# Tuning a helical minibinder against a DUF3168 domain

The starting design is a 68-residue minibinder with three helices, modelled against a DUF3168 domain-containing protein from Mycoplasmatota.

Target sequence: MSFIEQLFQILDDVLPNRVSYGTNIVDVNETHVYPFIVYQEITDRVQTYADNKSAVRIITYQITLVTESKNPIFEEQLESALYQSGFNYQMITEYVNDDNSVTRVYEIKQEEIKYE

Starting binder: SRFAGLSPAQLEAARAYYYRFGRRPGASPDDEEAVVEFIEEFLEENGDKMPSSLRDRLREILRILLAQ

This is the structural model for those sequences.
Amino acid sequence: MSFIEQLFQILDDVLPNRVSYGTNIVDVNETHVYPFIVYQEITDRVQTYADNKSAVRIITYQITLVTESKNPIFEEQLESALYQSGFNYQMITEYVNDDNSVTRVYEIKQEEIKYE
Amino acid sequence: SRFAGLSPAQLEAARAYYYRFGRRPGASPDDEEAVVEFIEEFLEENGDKMPSSLRDRLREILRILLAQ
Repeated sequence: MSFIEQLFQILDDVLPNRVSYGTNIVDVNETHVYPFIVYQEITDRVQTYADNKSAVRIITYQITLVTESKNPIFEEQLESALYQSGFNYQMITEYVNDDNSVTRVYEIKQEEIKYE
Repeated sequence: SRFAGLSPAQLEAARAYYYRFGRRPGASPDDEEAVVEFIEEFLEENGDKMPSSLRDRLREILRILLAQ
């Protein structure tokens, strides 16, 4: 099972049928029904070591959780699911929107050995 | 109704995706043509990028909706 699929399964288990992939959905949706999660790949980089003989591919996914209002219990459920599944996540930012909904953003990095 | 061929779980999924991620102001979960259009557009824009289980879920729903 690919990393993108593994992440989807974890998120969809936490919030069934409310997890989408890609930025375009969130950007064009004029009406929001909360809660929902959108995630996407934001970078895919290869880092080579000084001897130029080995490389690590680092893929960064952004996960955006939007809730009707601040919901610490649900946030803990999501974060616990990510932690228990072994994902290296970091909360990046959180802000309150004009309608009192809360946007909370995480990053997850996947590292793999680049193979020539 | 196009919805008649969907299982209860498929209907809930179709409505949930359209209602939460639809491109229309004041989205209604019962607007059958809008649900079809949304799923078609969503798959066209995101199908190669999205997780396979989400893509397969939406493709099956669309197949049933178009068969009605």

The binder sits on two neighbouring patches. On its first helix, Ala13, Ala16 and Tyr17 gather around target Asn17, and Tyr17 hydrogen-bonds to the backbone of target Val19. Binder Phe21 lies against target Arg18, Ser20 and Ile25. At the other patch, the binder's third helix and the loop before it meet a target helix, with binder Pro51 and Leu54 resting on Phe8. Nearby, binder Ser52 and Ser53 hydrogen-bond to target Glu5, and binder Arg57 pairs with target Asp12.

All structures and outcomes here are computed, with no experiment to confirm them. Each variant is built on the best design so far, called the current lead, and compared with it.

## 1. Variant L54A

Calculations indicate that L54A strongly disfavors complex formation. In the starting design, Leu54 extends from the binder's third helix to the ring of target Phe8. With alanine there, no reliable binding arrangement emerges. Alanine suits a helix well, so the likelier problem is reach: a methyl group cannot cover an aromatic surface as a longer side chain does. The starting design remains the current lead.

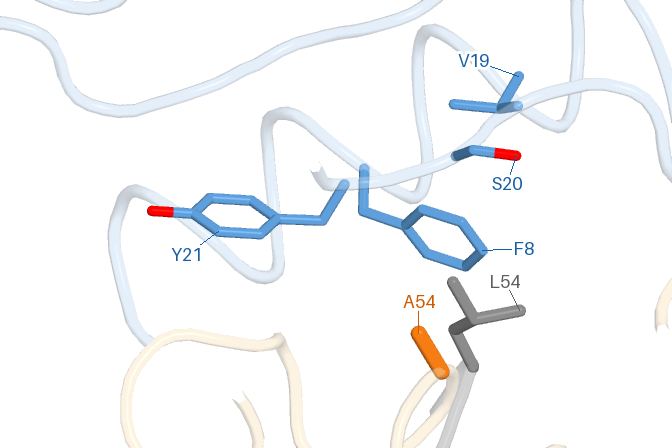
L54A beside target Phe8, Val19, Ser20 and Tyr21, with the old side chain in gray, the new one in orange and target residues in blue. Each close-up shows one of several predicted models, with close polar atoms joined by dashes; a bond that most other predictions lack is treated as absent in the text.

## 2. Variant R57D

Once R57D is adopted, the binder is predicted to hold the target more loosely. Arg57, on the third helix, forms a salt bridge with target Asp12 and a hydrogen bond with target Asn17. The short, negative aspartate keeps no lasting contact, and the binder shifts. Binder Tyr17 leaves target Asn17 and Val19 and bonds to the backbone of target Tyr21, while binder Tyr19 and Phe21 pick up target Thr31 and Tyr21, respectively. These new contacts apparently do not make up for the lost ones, and the mutation is dropped.

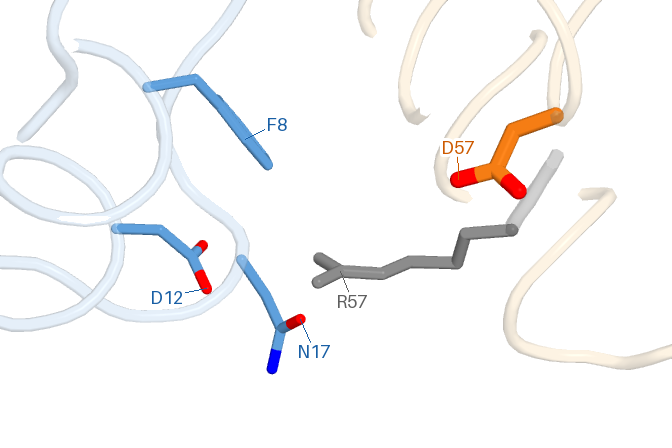
R57D with target Phe8, Asp12 and Asn17.

## 3. Variant Y17S/P51F/R57Y

With Y17S/P51F/R57Y in place, the target is predicted to be engaged far worse than by the current lead. The complex cannot be modelled with confidence, so only the old contacts offer clues. Serine lacks the ring and reach that binder Tyr17 uses at target Asn17 and Val19. Phenylalanine adds bulk where the compact Pro51 fits among target Ile4, Glu5, Phe8 and Tyr21, and tyrosine at 57 has no charge to offer target Asp12. Any of these could contribute, and none is kept.

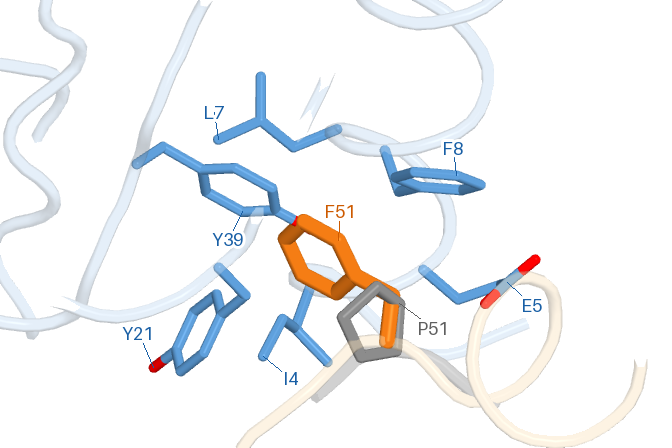
P51F, laid onto the earlier design's pose, with target Ile4, Glu5, Leu7, Phe8, Tyr21 and Tyr39.

## 4. Variant E12L/F42Y/P51A

Consider E12L/F42Y/P51A, which is expected to weaken binding greatly. In the current lead, binder Glu12 only grazes target Asn17, and Phe42 on the second helix only grazes target Ser20. Pro51 is much more involved, and its ring both supplies nonpolar surface and restrains the loop. That makes P51A a natural suspect, but the variant yields no dependable structure and the three mutations cannot be separated. The lead is unchanged.

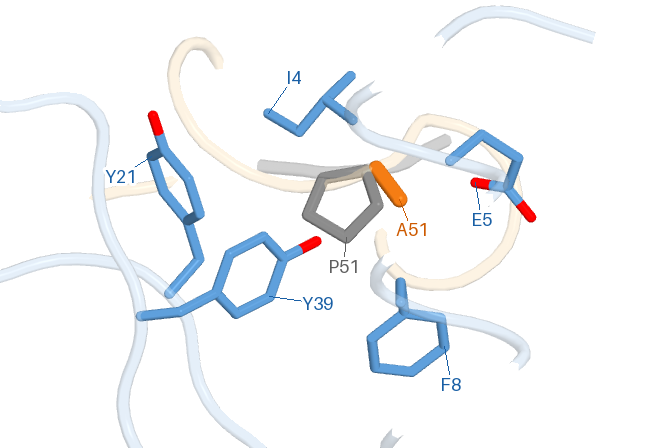
P51A, superimposed on the earlier design's pose, with target Ile4, Glu5, Phe8, Tyr21 and Tyr39.

## 5. Variant F38Y/N46R/S53A

Under F38Y/N46R/S53A, the predicted interaction is heavily disfavored. Alanine removes the hydroxyl that binder Ser53 offers to target Glu5 and Gln9. On the second helix, a long, positive arginine replaces Asn46, which only brushes target Tyr21. Binder Phe38 has no persistent target contact, so any effect there may act through the binder's own fold. The binder's placement becomes too uncertain to test these ideas, and all three mutations are discarded.

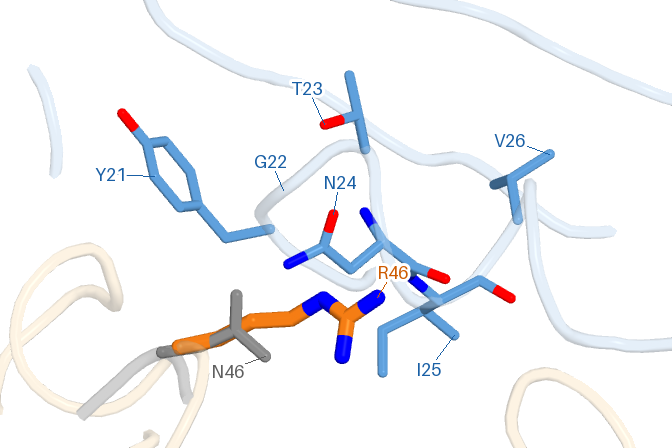
N46R, laid onto the earlier design's pose, beside target residues Tyr21 through Val26.

## 6. Variant F38L/M50Q/L54N

The F38L/M50Q/L54N variant is predicted to engage the target much less strongly than the current lead. No trustworthy complex is found. Binder Phe38 makes no regular contact with the target, and the loop residue Met50 lies at the edge of target Tyr21. Asparagine at 54 has less reach than leucine and may cover target Phe8 poorly. That would agree with L54A, although the accompanying mutations could also matter. The lead stays as it is.

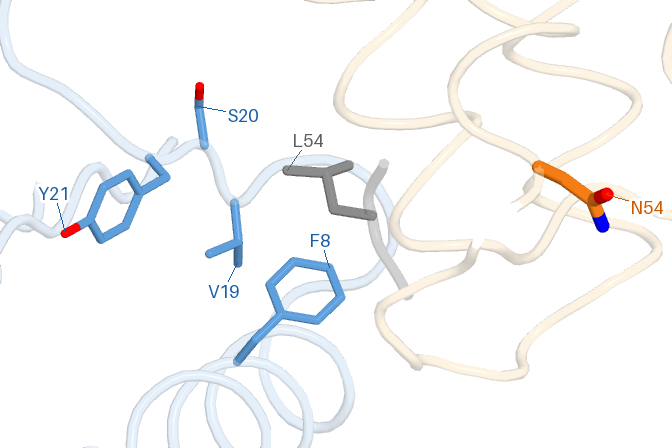
L54N, overlaid on the earlier design's pose, with target Phe8, Val19, Ser20 and Tyr21.

## 7. Variant R57S

Calculations indicate that R57S sharply disfavors complex formation. The small, neutral serine cannot reproduce arginine's links to target Asp12 and Asn17, and the binder finds no well-defined position. Since serine brings no negative charge, repulsion cannot be the general reason that replacements at 57 fare poorly. Losing the long, positive side chain is the better inference, though the contacts do not explain why serine costs more than aspartate. Arg57 is retained.

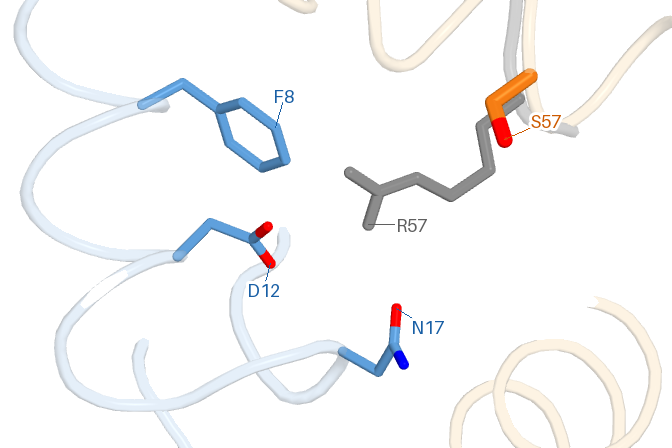
R57S, laid onto the earlier design's pose, with target Phe8, Asp12 and Asn17.

## 8. Variant A13N/S52N/S53N

Once A13N/S52N/S53N is adopted, predicted binding is far looser. At the start of the third helix, both serines hydrogen-bond to target Glu5 through backbone and side chain, and Ser53 also reaches target Gln9. Asparagine can form hydrogen bonds too, but places its polar atoms farther out and may not fit this close arrangement. Binder Ala13 also grows where it touches target Asn17. With no credible model of the complex, the cause stays unresolved, and the variant is set aside.

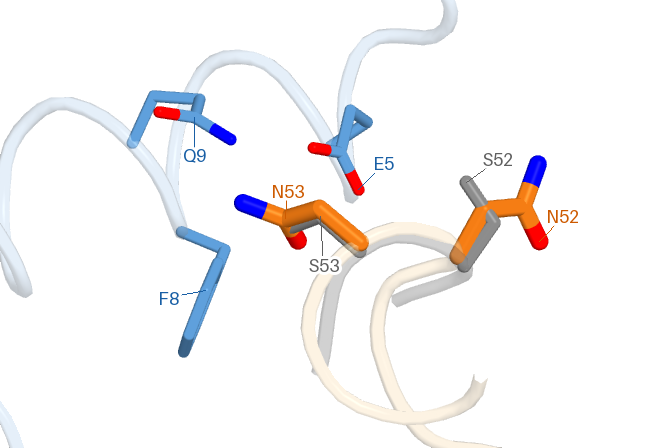
S52N and S53N, superimposed on the earlier design's pose, with target Glu5, Phe8 and Gln9.

## 9. Variant R20T

With R20T in place, the target is predicted to be engaged far better than by the current lead. Arg20, on the binder's first helix, contributes a backbone hydrogen bond to target Asn29. Threonine gives that up and nestles against target Arg18 and Phe36, while binder Phe21 gains contact with target Val19. A compact, branched side chain plausibly fits this surface better than a long, flexible one, and it removes a positive charge from the neighbourhood of target Arg18. The gain belongs to this single mutation, and the variant becomes the current lead.

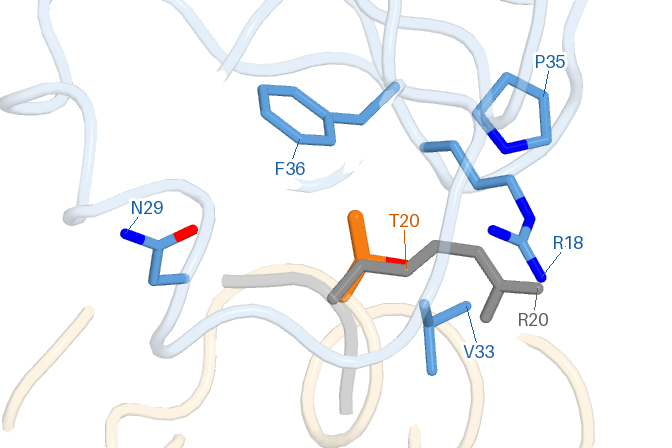
R20T with target Arg18, Asn29, Val33, Pro35 and Phe36.

## 10. Variant Y19R/F42K/L54E

Consider Y19R/F42K/L54E, which is expected to worsen binding. Binder Arg19 keeps tyrosine's contact with target Val33 but brings a like charge close to target Arg18. Lys42 replaces a marginal phenylalanine contact with hydrogen bonds to target Ser20 and the Tyr21 backbone. Glu54 still touches target Phe8 and adds hydrogen bonds to the Tyr21 backbone and Tyr39.

Elsewhere, binder Asn46 settles against target Tyr21, Ala16 loses target Asn17, and Tyr17 trades Asn17 and its Val19 backbone bond for Ser20. Charge repulsion or the cost of burying charged groups may outweigh the new bonds, but no single mutation can be blamed. The R20T design remains the lead.

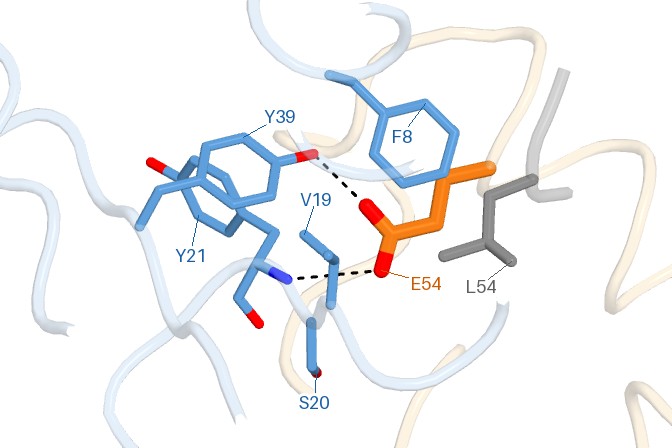
L54E with target Phe8, Val19, Ser20, Tyr21 and Tyr39.

## 11. Variant F42L/K49L/P51G

Under F42L/K49L/P51G, the modelled interaction is strongly disfavored. Binder Phe42 only skims target Ser20 and Thr23, while Lys49 lies along target Tyr21, a contact that the shorter leucine may not preserve. Glycine at 51 removes the ring that meets target Ile4, Glu5, Phe8 and Tyr21, and makes the loop more flexible. As with the other Pro51 replacements, no convincing complex results, but each of those also came with further mutations. Nothing is carried forward.

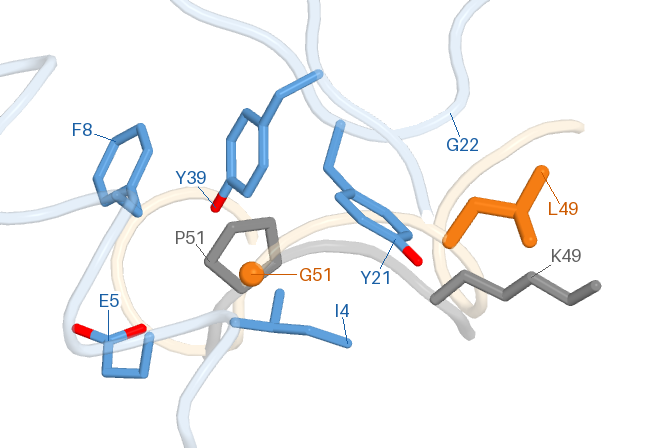
P51G and K49L, laid onto the earlier design's pose, with target Ile4, Glu5, Phe8, Tyr21, Gly22 and Tyr39.

## 12. Variant A16N/N46E/L54E

The A16N/N46E/L54E variant is predicted to engage the target more strongly than the current lead. Glu54 lies against target Phe8, Ser20 and Tyr21 and hydrogen-bonds to the Tyr21 backbone and Tyr39. Its methylene groups seem to stand in for leucine while its carboxylate finds polar partners. Binder Glu46 turns a glancing contact into a hydrogen bond with target Thr23, and Asn16 meets target Arg18 where alanine met Asn17.

The binder also shifts: its Glu12 now touches target Asn17 and forms a salt bridge with Arg18, while its Tyr17 lets go of target Asn17 and Val19. Because L54E also appears in variant 10, with the opposite outcome, the credit goes to the combination. All three mutations join R20T in the new lead.

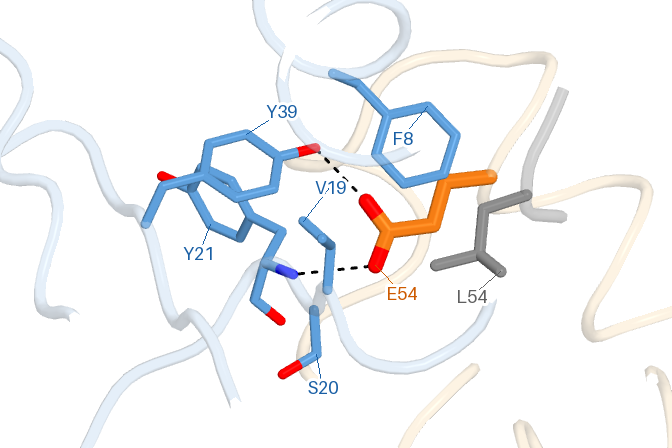
L54E among target Phe8, Val19, Ser20, Tyr21 and Tyr39.

## 13. Variant A13P/S53T/E54S

Calculations indicate that A13P/S53T/E54S greatly disfavors complex formation. Proline may distort the first helix where binder Ala13 meets target Asn17. Threonine keeps a hydroxyl at 53 but adds a methyl group near target Glu5 and Gln9. Serine at 54 is probably too short to span target Phe8, Tyr21 and Tyr39 as glutamate does. The predicted arrangement is too doubtful to distinguish these effects, and the lead stands.

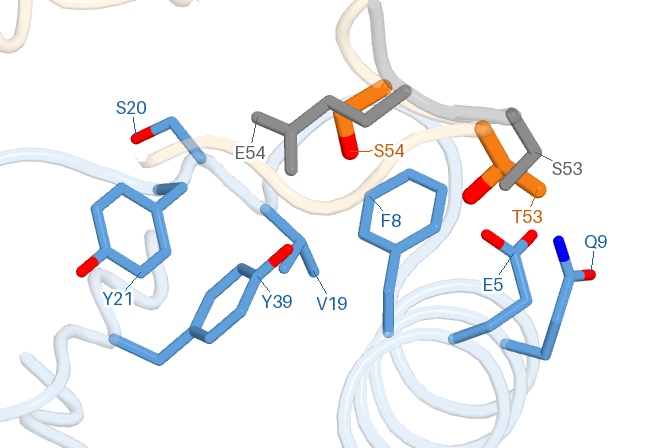
E54S and S53T, overlaid on the earlier design's pose, with target Glu5, Phe8, Gln9, Tyr21 and Tyr39 among the residues shown.

## 14. Variant E60D

Once E60D is adopted, the binder is expected to bind about as before. Position 60 lies farther along the third helix, and neither glutamate nor aspartate there holds a contact with the target. Shortening the side chain while keeping its charge appears to matter little. The lead keeps Glu60.

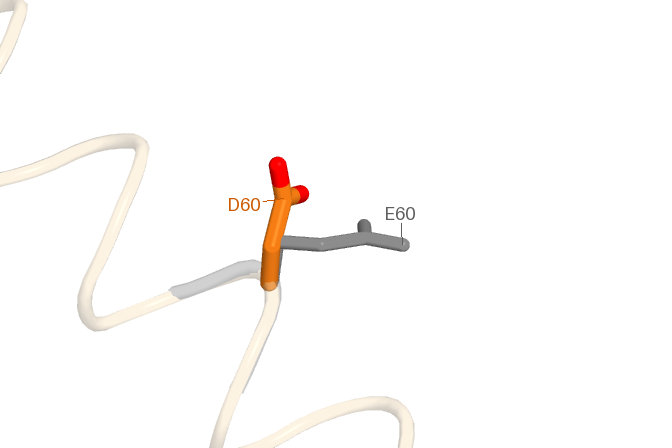
E60D, with no target residue close enough to be drawn.

## 15. Variant Y19R

With Y19R in place, the target is predicted to be engaged about as well as by the current lead. Both side chains rest against target Val33, which suggests that arginine's aliphatic stem can substitute for the ring. The close approach to target Arg18 seen in variant 10 is not evident here, so that result does not amount to a general rule against arginine at 19. Tyr19 is kept.

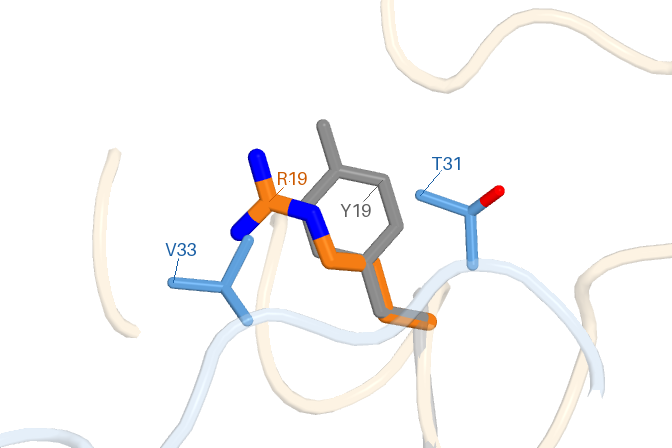
Y19R with target Thr31 and Val33.

## 16. Variant R15Q

Consider R15Q, which is expected to leave binding essentially alone. Although position 15 belongs to the binder's first helix, neither arginine nor glutamine there engages the target consistently. The charge seems dispensable because it has no partner across the interface. The lead is unchanged.

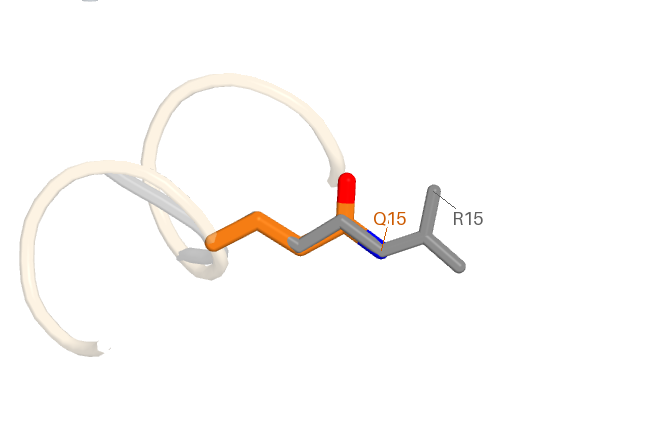
R15Q, with no target residue near enough to be shown.

## What the target asks of a binder

The best design is variant 12, which carries A16N/R20T/N46E/L54E. Its interface is modelled with confidence, and its predicted binding is far better than that of the start.

Final binder: SRFAGLSPAQLEAARNYYYTFGRRPGASPDDEEAVVEFIEEFLEEEGDKMPSSERDRLREILRILLAQ

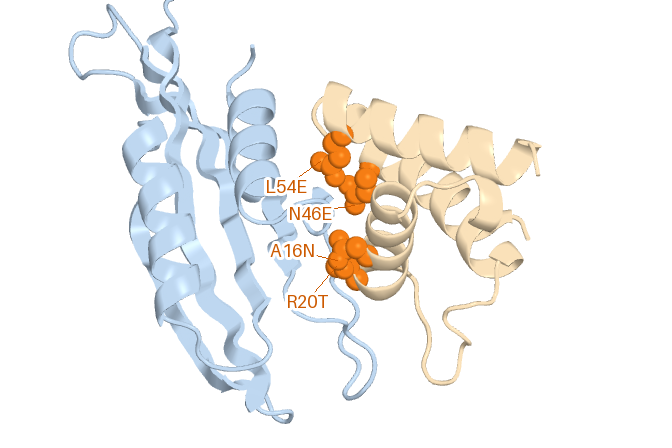
The whole final complex, with the target in pale blue, the binder in pale orange and side chains that differ from the start as orange spheres.

At the target helix, the predictions favor arginine at binder position 57 to pair with Asp12 and bond to Asn17. Position 54 calls for a side chain long enough to cover target Phe8. Leucine serves, and glutamate, in the company of Asn16 and Glu46, also bonds to target Tyr21 and Tyr39. Binder Pro51 and the two serines that grip target Glu5 seem best preserved, although they were changed only in combinations.

On the first helix, the predictions favor a compact threonine over arginine at position 20. In the final complex it touches target Ile25 and Phe36 and shares a backbone hydrogen bond with Val26, while binder Phe21 spreads across target Ser20, Gly22, Thr23, Ile25 and Val38. Acidic side chains at binder positions 12 and 46 suit target Arg18 and Thr23, respectively.

The clearest changes to avoid are cutting position 54 back to a small residue and removing the long, positive side chain at 57. Binder positions 15, 19 and 60 tolerate the single substitutions tried, with no predicted gain.